Student: The target is the copper chaperone PCu(A)C from Sphingomonadales. Its site combines beta strands with neighbouring loops, and a 63-residue helical minibinder is modelled against it.

Target: MKRLVPIMAALLALQACNAQPTPVTAASPSVRLPAVPGRPAAGYFELDADPGQGALTSVSAPQAHRVEMHETMSAGNMTSMRPLDRVAVPAGQRLVFAPGGRHLMLYDLNPAIRPGGEVTLVLHFEHGPPVTLSARVESAGGPE

Starting binder: MDEKKEIIKIKIKIVEKLIKIVSYMMKKVKKEKGPNSKAYAYLEQINIYLYSVYYDLQKKLKQ

In silico complex, binder last:
């Protein structure tokens, strides 16, 4: 009877560690689905500055046909929205895209994407490699 | 054939009025409830929708 212990080796191999904690913070990347189907979704993120990369020049997402950067501005009694072609990376500060400030507009987002899903955001800088973020998909009203 | 462009101009003016109303509401809600409130989230998405319609109409007018 030769039933040697390949089973014990296989069980030990299943103990492989997935040590990749992803802390959830208020700065976690997110995409809010559009209020009206077929219209742009909104994207948000925060990133620690890296002055060596220069300005953020564009964002892309595989799940969308086009991504634009925009800024909400207040002047007098009005709020307005303008497109941004680049965003300077502030030394010693976070690069911030948040509600009421800068945001992404994701055009023609894949309509199969639902709340709780993911959208990949690829941030392109003047210098160096792009930065990839995984954004959580939220309903138009935000989380929950 | 200017009739179609006149209709587009009317739609632009309507959307501009709606943007002004929503923009005013966003300013008030941001001050009273903050930019992370659900009320502000819905208004911001409506504003994005209106601007996307505005951009489309402006593009059609240039054709």
């Amino acid at each position: 009877m030769k039933r040697l212990v390949p089973i014990m080796a296989a069980l030990l191999a299943l103990q492989a560690c997935n040590a990749q904690p992803t802390p959830v913070t208020a700065a976690s990347p997110s995409v809010r689905l559009p209020a009206v189907p077929g219209r742009p979704a909104a994207g948000y993120f925060e990133l620690d500055a890296d002055p060596g990369q220069g300005a953020l020049t564009s964002v892309s997402a595989p799940q969308a046909h086009r991504v634009e950067m925009h800024e909400t501005m207040s002047a007098g009694n009005m709020t307005s929205m303008r497109p941004l072609d680049r965003v300077a990376v502030p030394a010693g500060q976070r690069l911030v895209f948040a509600p009421g400030g800068r945001h992404l507009m994701l055009y023609d987002l894949n309509p199969a994407i639902r709340p709780g899903g993911e959208v990949t955001l690829v941030l392109h800088f003047e210098h160096g490699p792009p930065v990839t973020l995984s954004a959580r998909v939220e309903s138009a009203g935000g989380p929950e | 054939m200017d009739e179609k462009k006149e209709i587009i101009k009317i739609k632009i003016k309507i959307v501009e009025k709606l943007i002004k109303i929503v923009s005013y509401m966003m300013k008030k809600v941001k001050k009273e409830k903050g930019p992370n409130s659900k009320a502000y989230a819905y208004l911001e998405q409506i504003n994005i929708y209106l601007y996307s319609v505005y951009y489309d109409l402006q593009k059609k007018l240039k054709q």

Tutor: The structures and outcomes here are all computed rather than measured. The binder's second helix supplies most of the interface, while its first helix meets the target around Gly76 to Thr79.

Student: What happens on changing binder Glu44 to Asp?

Tutor: Glu44 hydrogen-bonds to target Tyr44 and the Gly100 backbone, and rests against Pro99. The replacement is predicted to be deleterious. No reliable binding arrangement emerges; the shorter side chain may reach those partners less easily in this design.

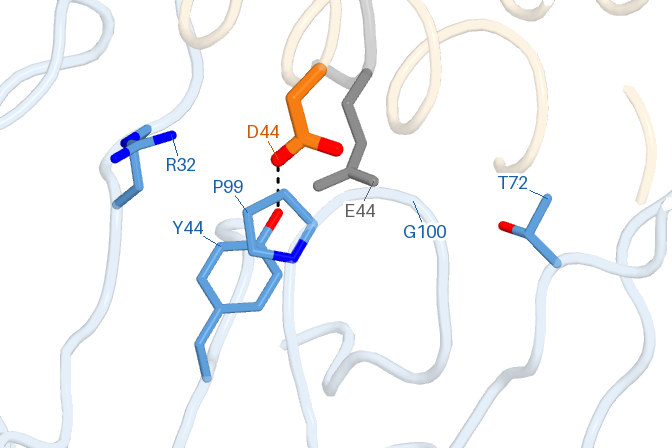
Glu44 to Asp, with the old side chain gray, the new one orange, and target residues including Tyr44, Pro99 and Gly100 blue. Throughout, dashed lines are the polar contacts of just the one model drawn; the text follows the consensus of the predictions, so the two can differ.

Student: And binder Ile48 to Arg?

Tutor: Ile48 sits among target Pro40, Ala42, Met81, His103 and Met105. Arginine is predicted to be strongly deleterious, leaving the binder's placement uncertain. This largely nonpolar patch probably cannot accommodate a long, charged side chain.

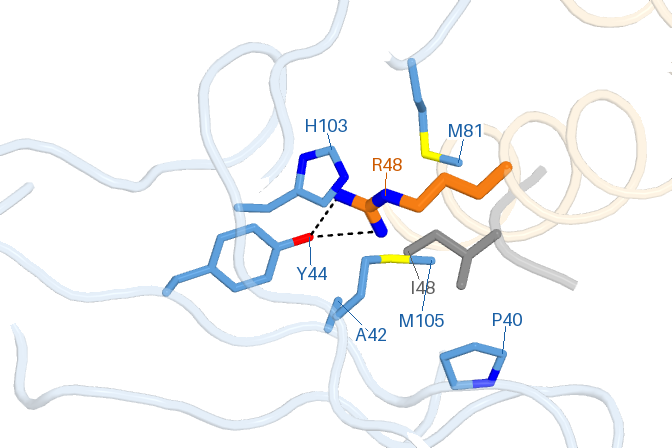
Ile48 to Arg, with target Met81, His103 and Met105.

Student: What about binder Glu44 to Lys?

Tutor: This replaces the acid that bonds to target Tyr44 and Gly100, and the predicted effect is strongly deleterious. The new contacts are uncertain, but lysine's amine cannot accept hydrogen bonds as a carboxylate does, which may explain the loss.

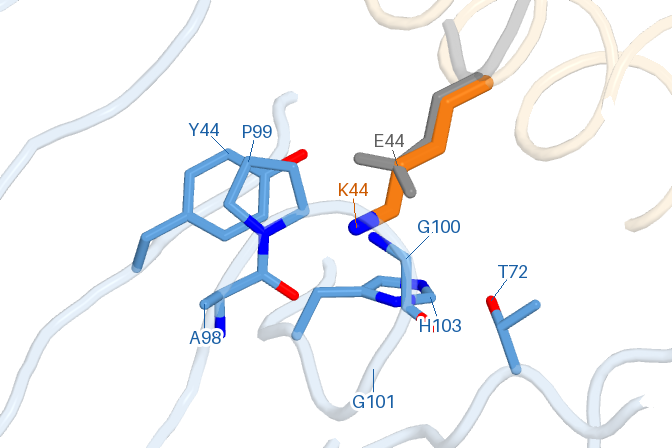
Glu44 to Lys, overlaid on the earlier design's pose, with target Tyr44, Pro99 and Gly100.

Student: On the binder's first helix, how does Ser23 to His fare?

Tutor: Ser23 lies against target Thr79. Histidine is predicted to be strongly deleterious, with no dependable model of the complex. Perhaps a ring is too bulky for the space serine occupies.

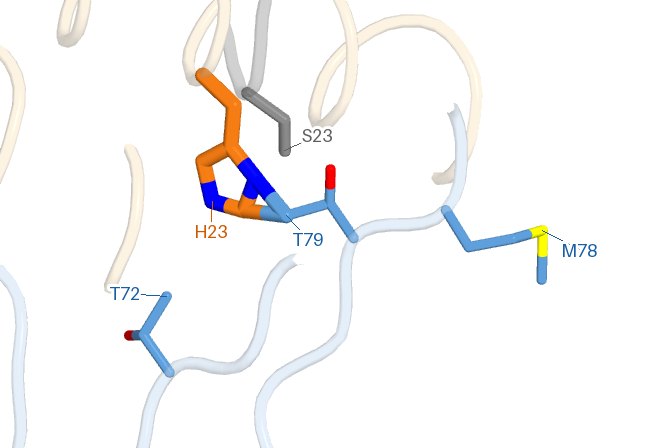
Ser23 to His, with target Met78 and Thr79.

Student: And binder Tyr55 to Trp?

Tutor: Tyr55, on the second helix, touches target His70. Tryptophan is predicted to be beneficial, making this the best design so far. It keeps His70 and also reaches Met81 and Met105, so its larger ring probably covers these nonpolar methionines better.

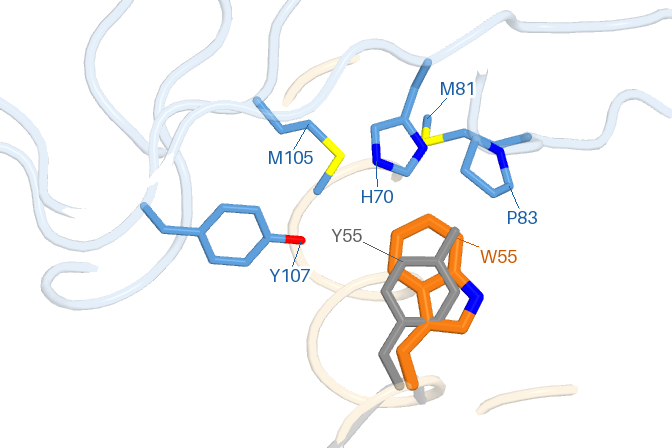
Tyr55 to Trp, with target His70, Met81 and Met105.

Student: With Trp55 kept, what about binder Glu44 to Asp plus Asn47 to Gln?

Tutor: Glu44 bonds to target Tyr44 and Gly100, while Asn47 only grazes Met81. The pair is predicted to be strongly deleterious. Asp44 retains the hydrogen bonds, and Gln47 brushes Thr79 and Met81. Elsewhere, binder Lys27, Pro35 and Lys38 lose contacts with target Asn77, Pro99 and Pro143, respectively. The binder may shift, though neither replacement can be blamed alone.

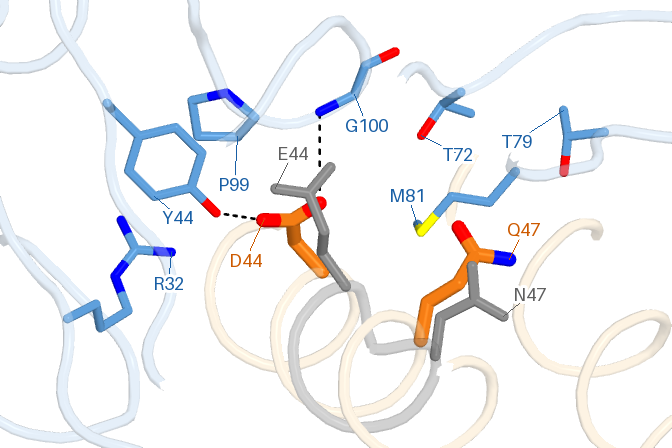
Glu44 to Asp and Asn47 to Gln, with target Tyr44, Thr79, Met81 and Gly100.

Student: What does binder Ala41 to Leu do?

Tutor: Ala41 contacts target Gly141. The prediction is neutral, so alanine stays. Leucine lies against target Arg32 and Pro99 instead, apparently an even trade.

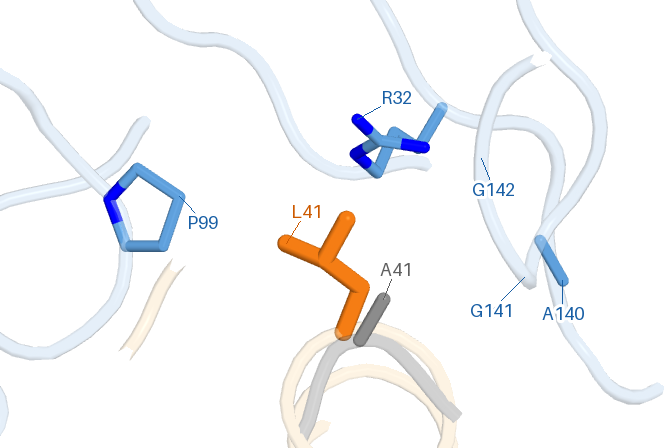
Ala41 to Leu, with target Arg32, Pro99 and Gly141.

Student: And binder Ser23 to Lys?

Tutor: Replacing this serine beside target Thr79 is again predicted to be strongly deleterious, and the binder cannot be placed reliably. Histidine and lysine are both much larger than serine, which suggests limited room.

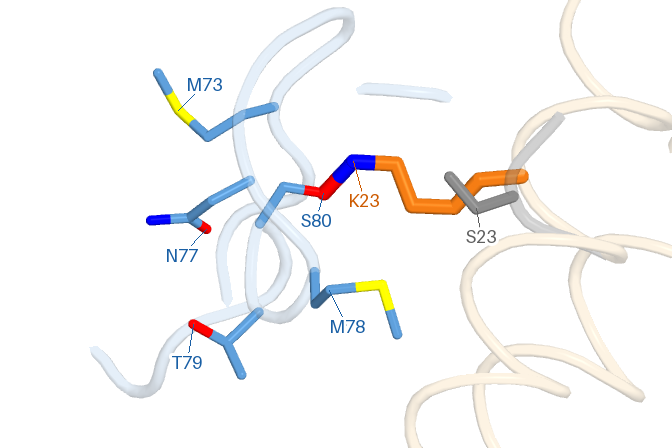
Ser23 to Lys, with target Asn77, Met78 and Thr79.

Student: How about binder Tyr42 to Phe with Ser52 to Leu?

Tutor: Tyr42 covers target Ala140 and Gly141, and Ser52 touches Pro40. This variant is predicted to be strongly deleterious, without a trustworthy arrangement to inspect. Losing either hydroxyl could matter, as could crowding near Pro40.

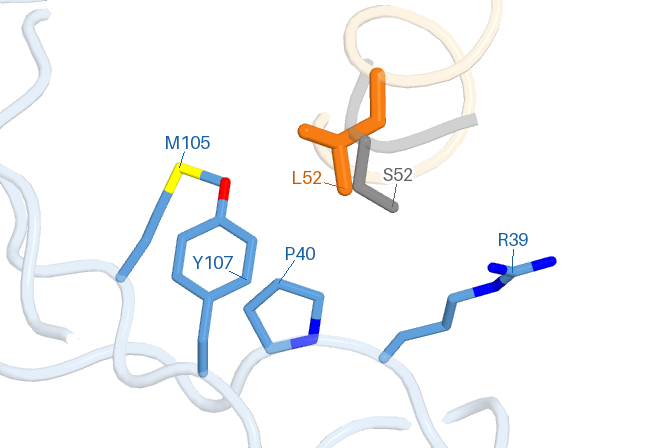
Ser52 to Leu, with target Arg39 and Pro40.

Student: Suppose the binder combines Tyr42 to His, Gln45 to Phe, Ile48 to Glu and Tyr51 to Val?

Tutor: Tyr42 meets target Ala140 and Gly141, and Gln45 bonds to the Arg32 and Leu33 backbones. Ile48 occupies the nonpolar patch, while Tyr51 lies on Ser80 and Met81. The combination is predicted to be strongly deleterious, and its contacts are unresolved. Burying a charge at position 48 is one plausible cause among several.

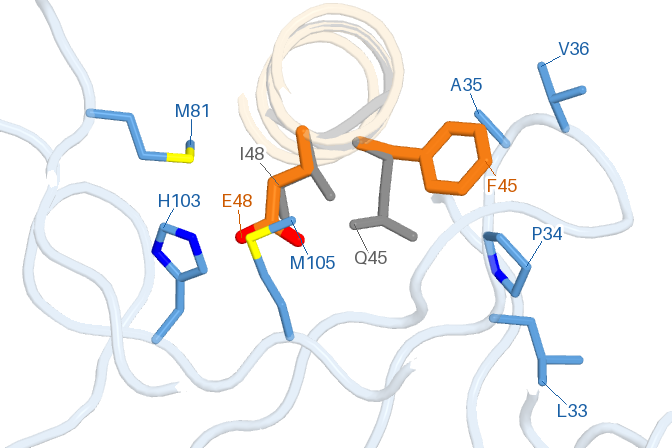
Ile48 to Glu and Gln45 to Phe, overlaid on the earlier design's pose, with target Leu33, Met81, His103 and Met105.

Student: What about binder Lys27 to Leu?

Tutor: Lys27, on the first helix, bonds to the target's Gly76 backbone and touches Asn77. Leucine is predicted to be beneficial and joins the best design so far. It lies along Asn77, Met78 and Thr79, although binder Ile48 loses touch with target Met81. Broader packing seems to outweigh the lost hydrogen bond.

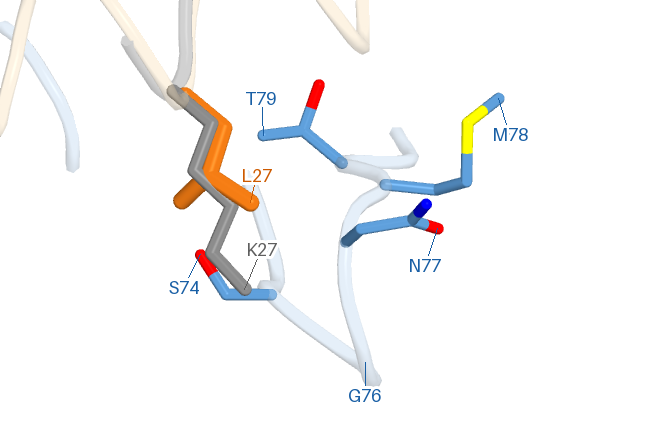
Lys27 to Leu, with target Gly76, Asn77, Met78 and Thr79.

Student: And binder Lys38 to Leu, Ala41 to Gly, Tyr42 to Thr and Trp55 to Tyr together?

Tutor: The first three meet the target's tail between Ala140 and Glu144, including a hydrogen bond from Lys38 to the Pro143 backbone. Trp55 covers His70, Met81 and Met105. The predicted result is strongly deleterious. Leu38 touches Gly141 but loses the bond, Gly41 and Thr42 hardly reach the target, and Tyr55 keeps only His70. Undoing the tryptophan probably contributes, given its earlier effect alone.

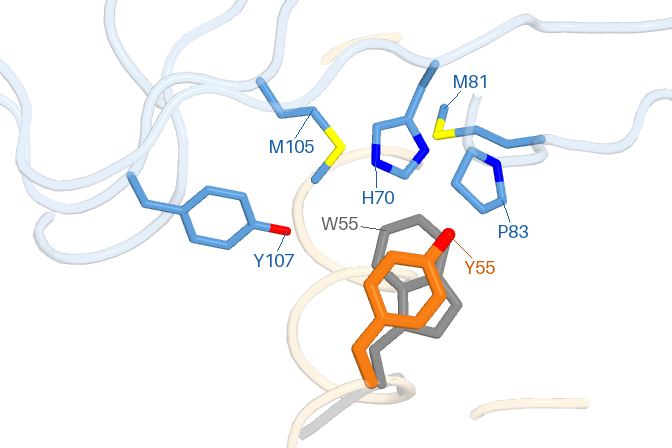
Trp55 to Tyr, with target His70, Met81 and Met105.

Student: What follows from binder Asn36 to Tyr and Tyr49 to Asn?

Tutor: Asn36, in the binder's loop, skims target Pro99, and Tyr49 rests on Val36 and Arg39. Together the replacements are predicted to be beneficial, and both are kept. Tyr36 contacts target Pro23 and Pro99. Asn49 retains the old partners and adds hydrogen bonds to the Ala35, Val36 and Pro40 backbones, while binder Ser23 gains one to Thr79. A small amide plausibly suits that target loop, but either replacement could supply the gain.

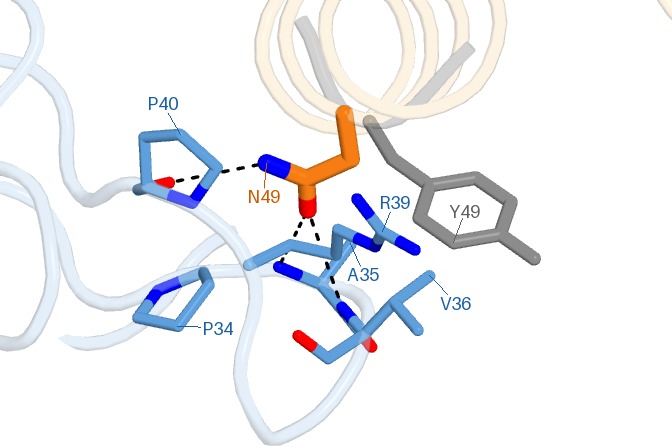
Tyr49 to Asn, with target Ala35, Val36, Arg39 and Pro40.

Student: How about binder Leu27 to Val, Lys38 to Arg, Glu44 to Asp and Gln45 to Val?

Tutor: Leu27 spans target Asn77 to Thr79. The others make hydrogen bonds: Lys38 to Pro143, Glu44 to Tyr44 and Gly100, and Gln45 to Arg32 and Leu33. This variant is predicted to be beneficial and becomes the best design so far.

Val27 keeps only Asn77, Arg38 adds a bond to the Gly141 backbone, and Asp44 preserves glutamate's contacts. Val45 trades backbone bonds for packing against Arg32, Pro34 and Ala35. Binder Tyr36 loses target Pro99, which Ala41 now touches. Given the earlier variants, aspartate's effect may depend on its neighbours, or the other replacements may outweigh its cost.

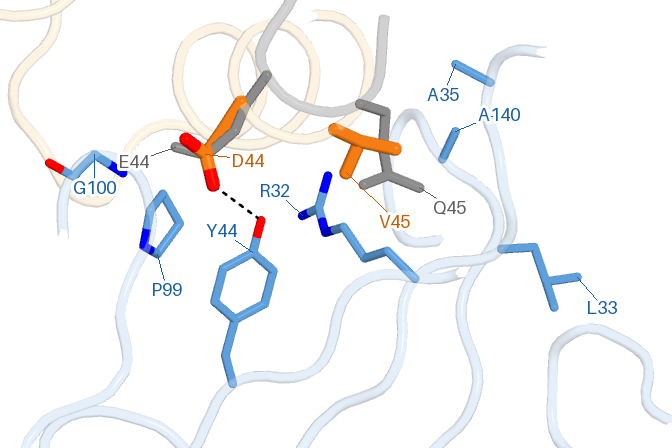
Gln45 to Val and Glu44 to Asp, with target Arg32, Ala35, Tyr44 and Gly100.

Student: From there, what about binder Asp44 to Leu?

Tutor: Asp44 bonds to target Tyr44 and Gly100 beside Pro99. Leucine is predicted to be strongly deleterious. It still touches Pro99 but makes neither hydrogen bond. Since the side chains are similar in shape, the carboxylate is probably what matters.

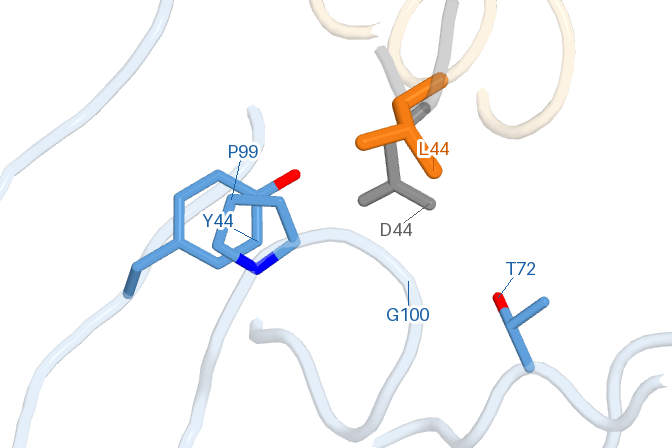
Asp44 to Leu, with target Tyr44, Pro99 and Gly100.

Student: And binder Tyr24 to Phe?

Tutor: Tyr24, on the first helix, leans on target Asn77. The replacement is predicted to be neutral, so tyrosine stays. Phenylalanine makes the same contact, suggesting that the hydroxyl adds little.

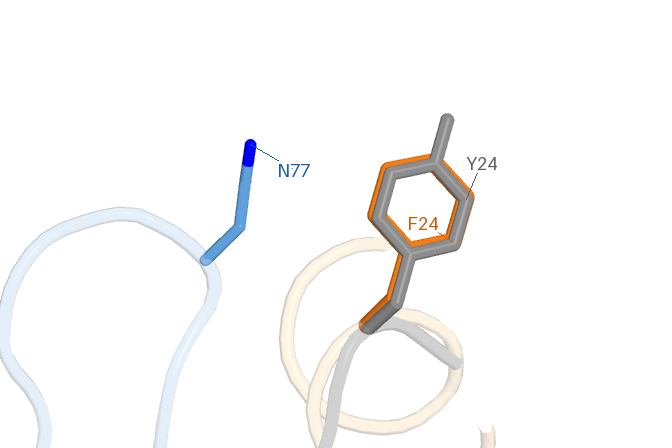
Tyr24 to Phe, with target Asn77.

Student: Which design is best overall?

Tutor: The one carrying Val27, Tyr36, Arg38, Asp44, Val45, Asn49 and Trp55. It is predicted to be far better than the start, and its interface is modelled with confidence.

Final binder: MDEKKEIIKIKIKIVEKLIKIVSYMMVKVKKEKGPYSRAYAYLDVININLYSVYWDLQKKLKQ

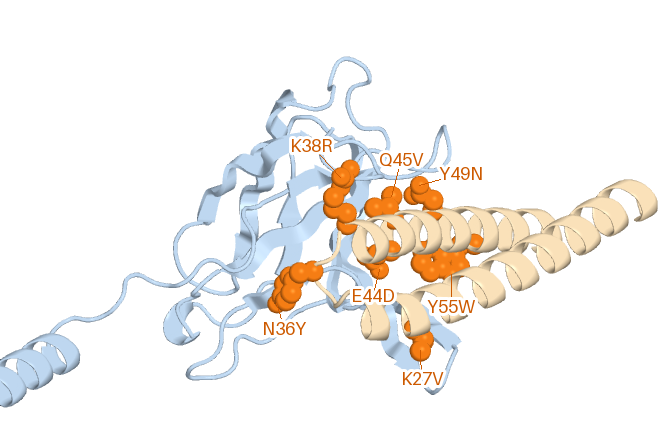
The whole final complex, with the target pale blue, the binder pale orange and side chains that differ from the start as orange spheres.

Student: So what does this target want from a binder?

Tutor: The predictions favor a nonpolar centre, with binder Ile48 against target His103 and Met105, and Trp55 across His70, Met81 and Met105. Beside it, they favor an acid at binder position 44 for target Tyr44 and Gly100. Glutamate does better in the direct comparison, and aspartate is retained only alongside other replacements.

Around the edge, the favored design has binder Asn49 and Arg38 bonding to target loop backbones and Val45 packing near target Pro34, though each is supported only in combination. Binder Tyr51 on target Met81 and the Asp56 salt bridge to target Arg39 persist from the start, without being tested alone. On the first helix, the predictions favor a small serine at 23 and a nonpolar residue at 27, and accept tyrosine or phenylalanine at 24. They argue against charge at 48, bulk at 23, and a positive or nonpolar side chain at 44.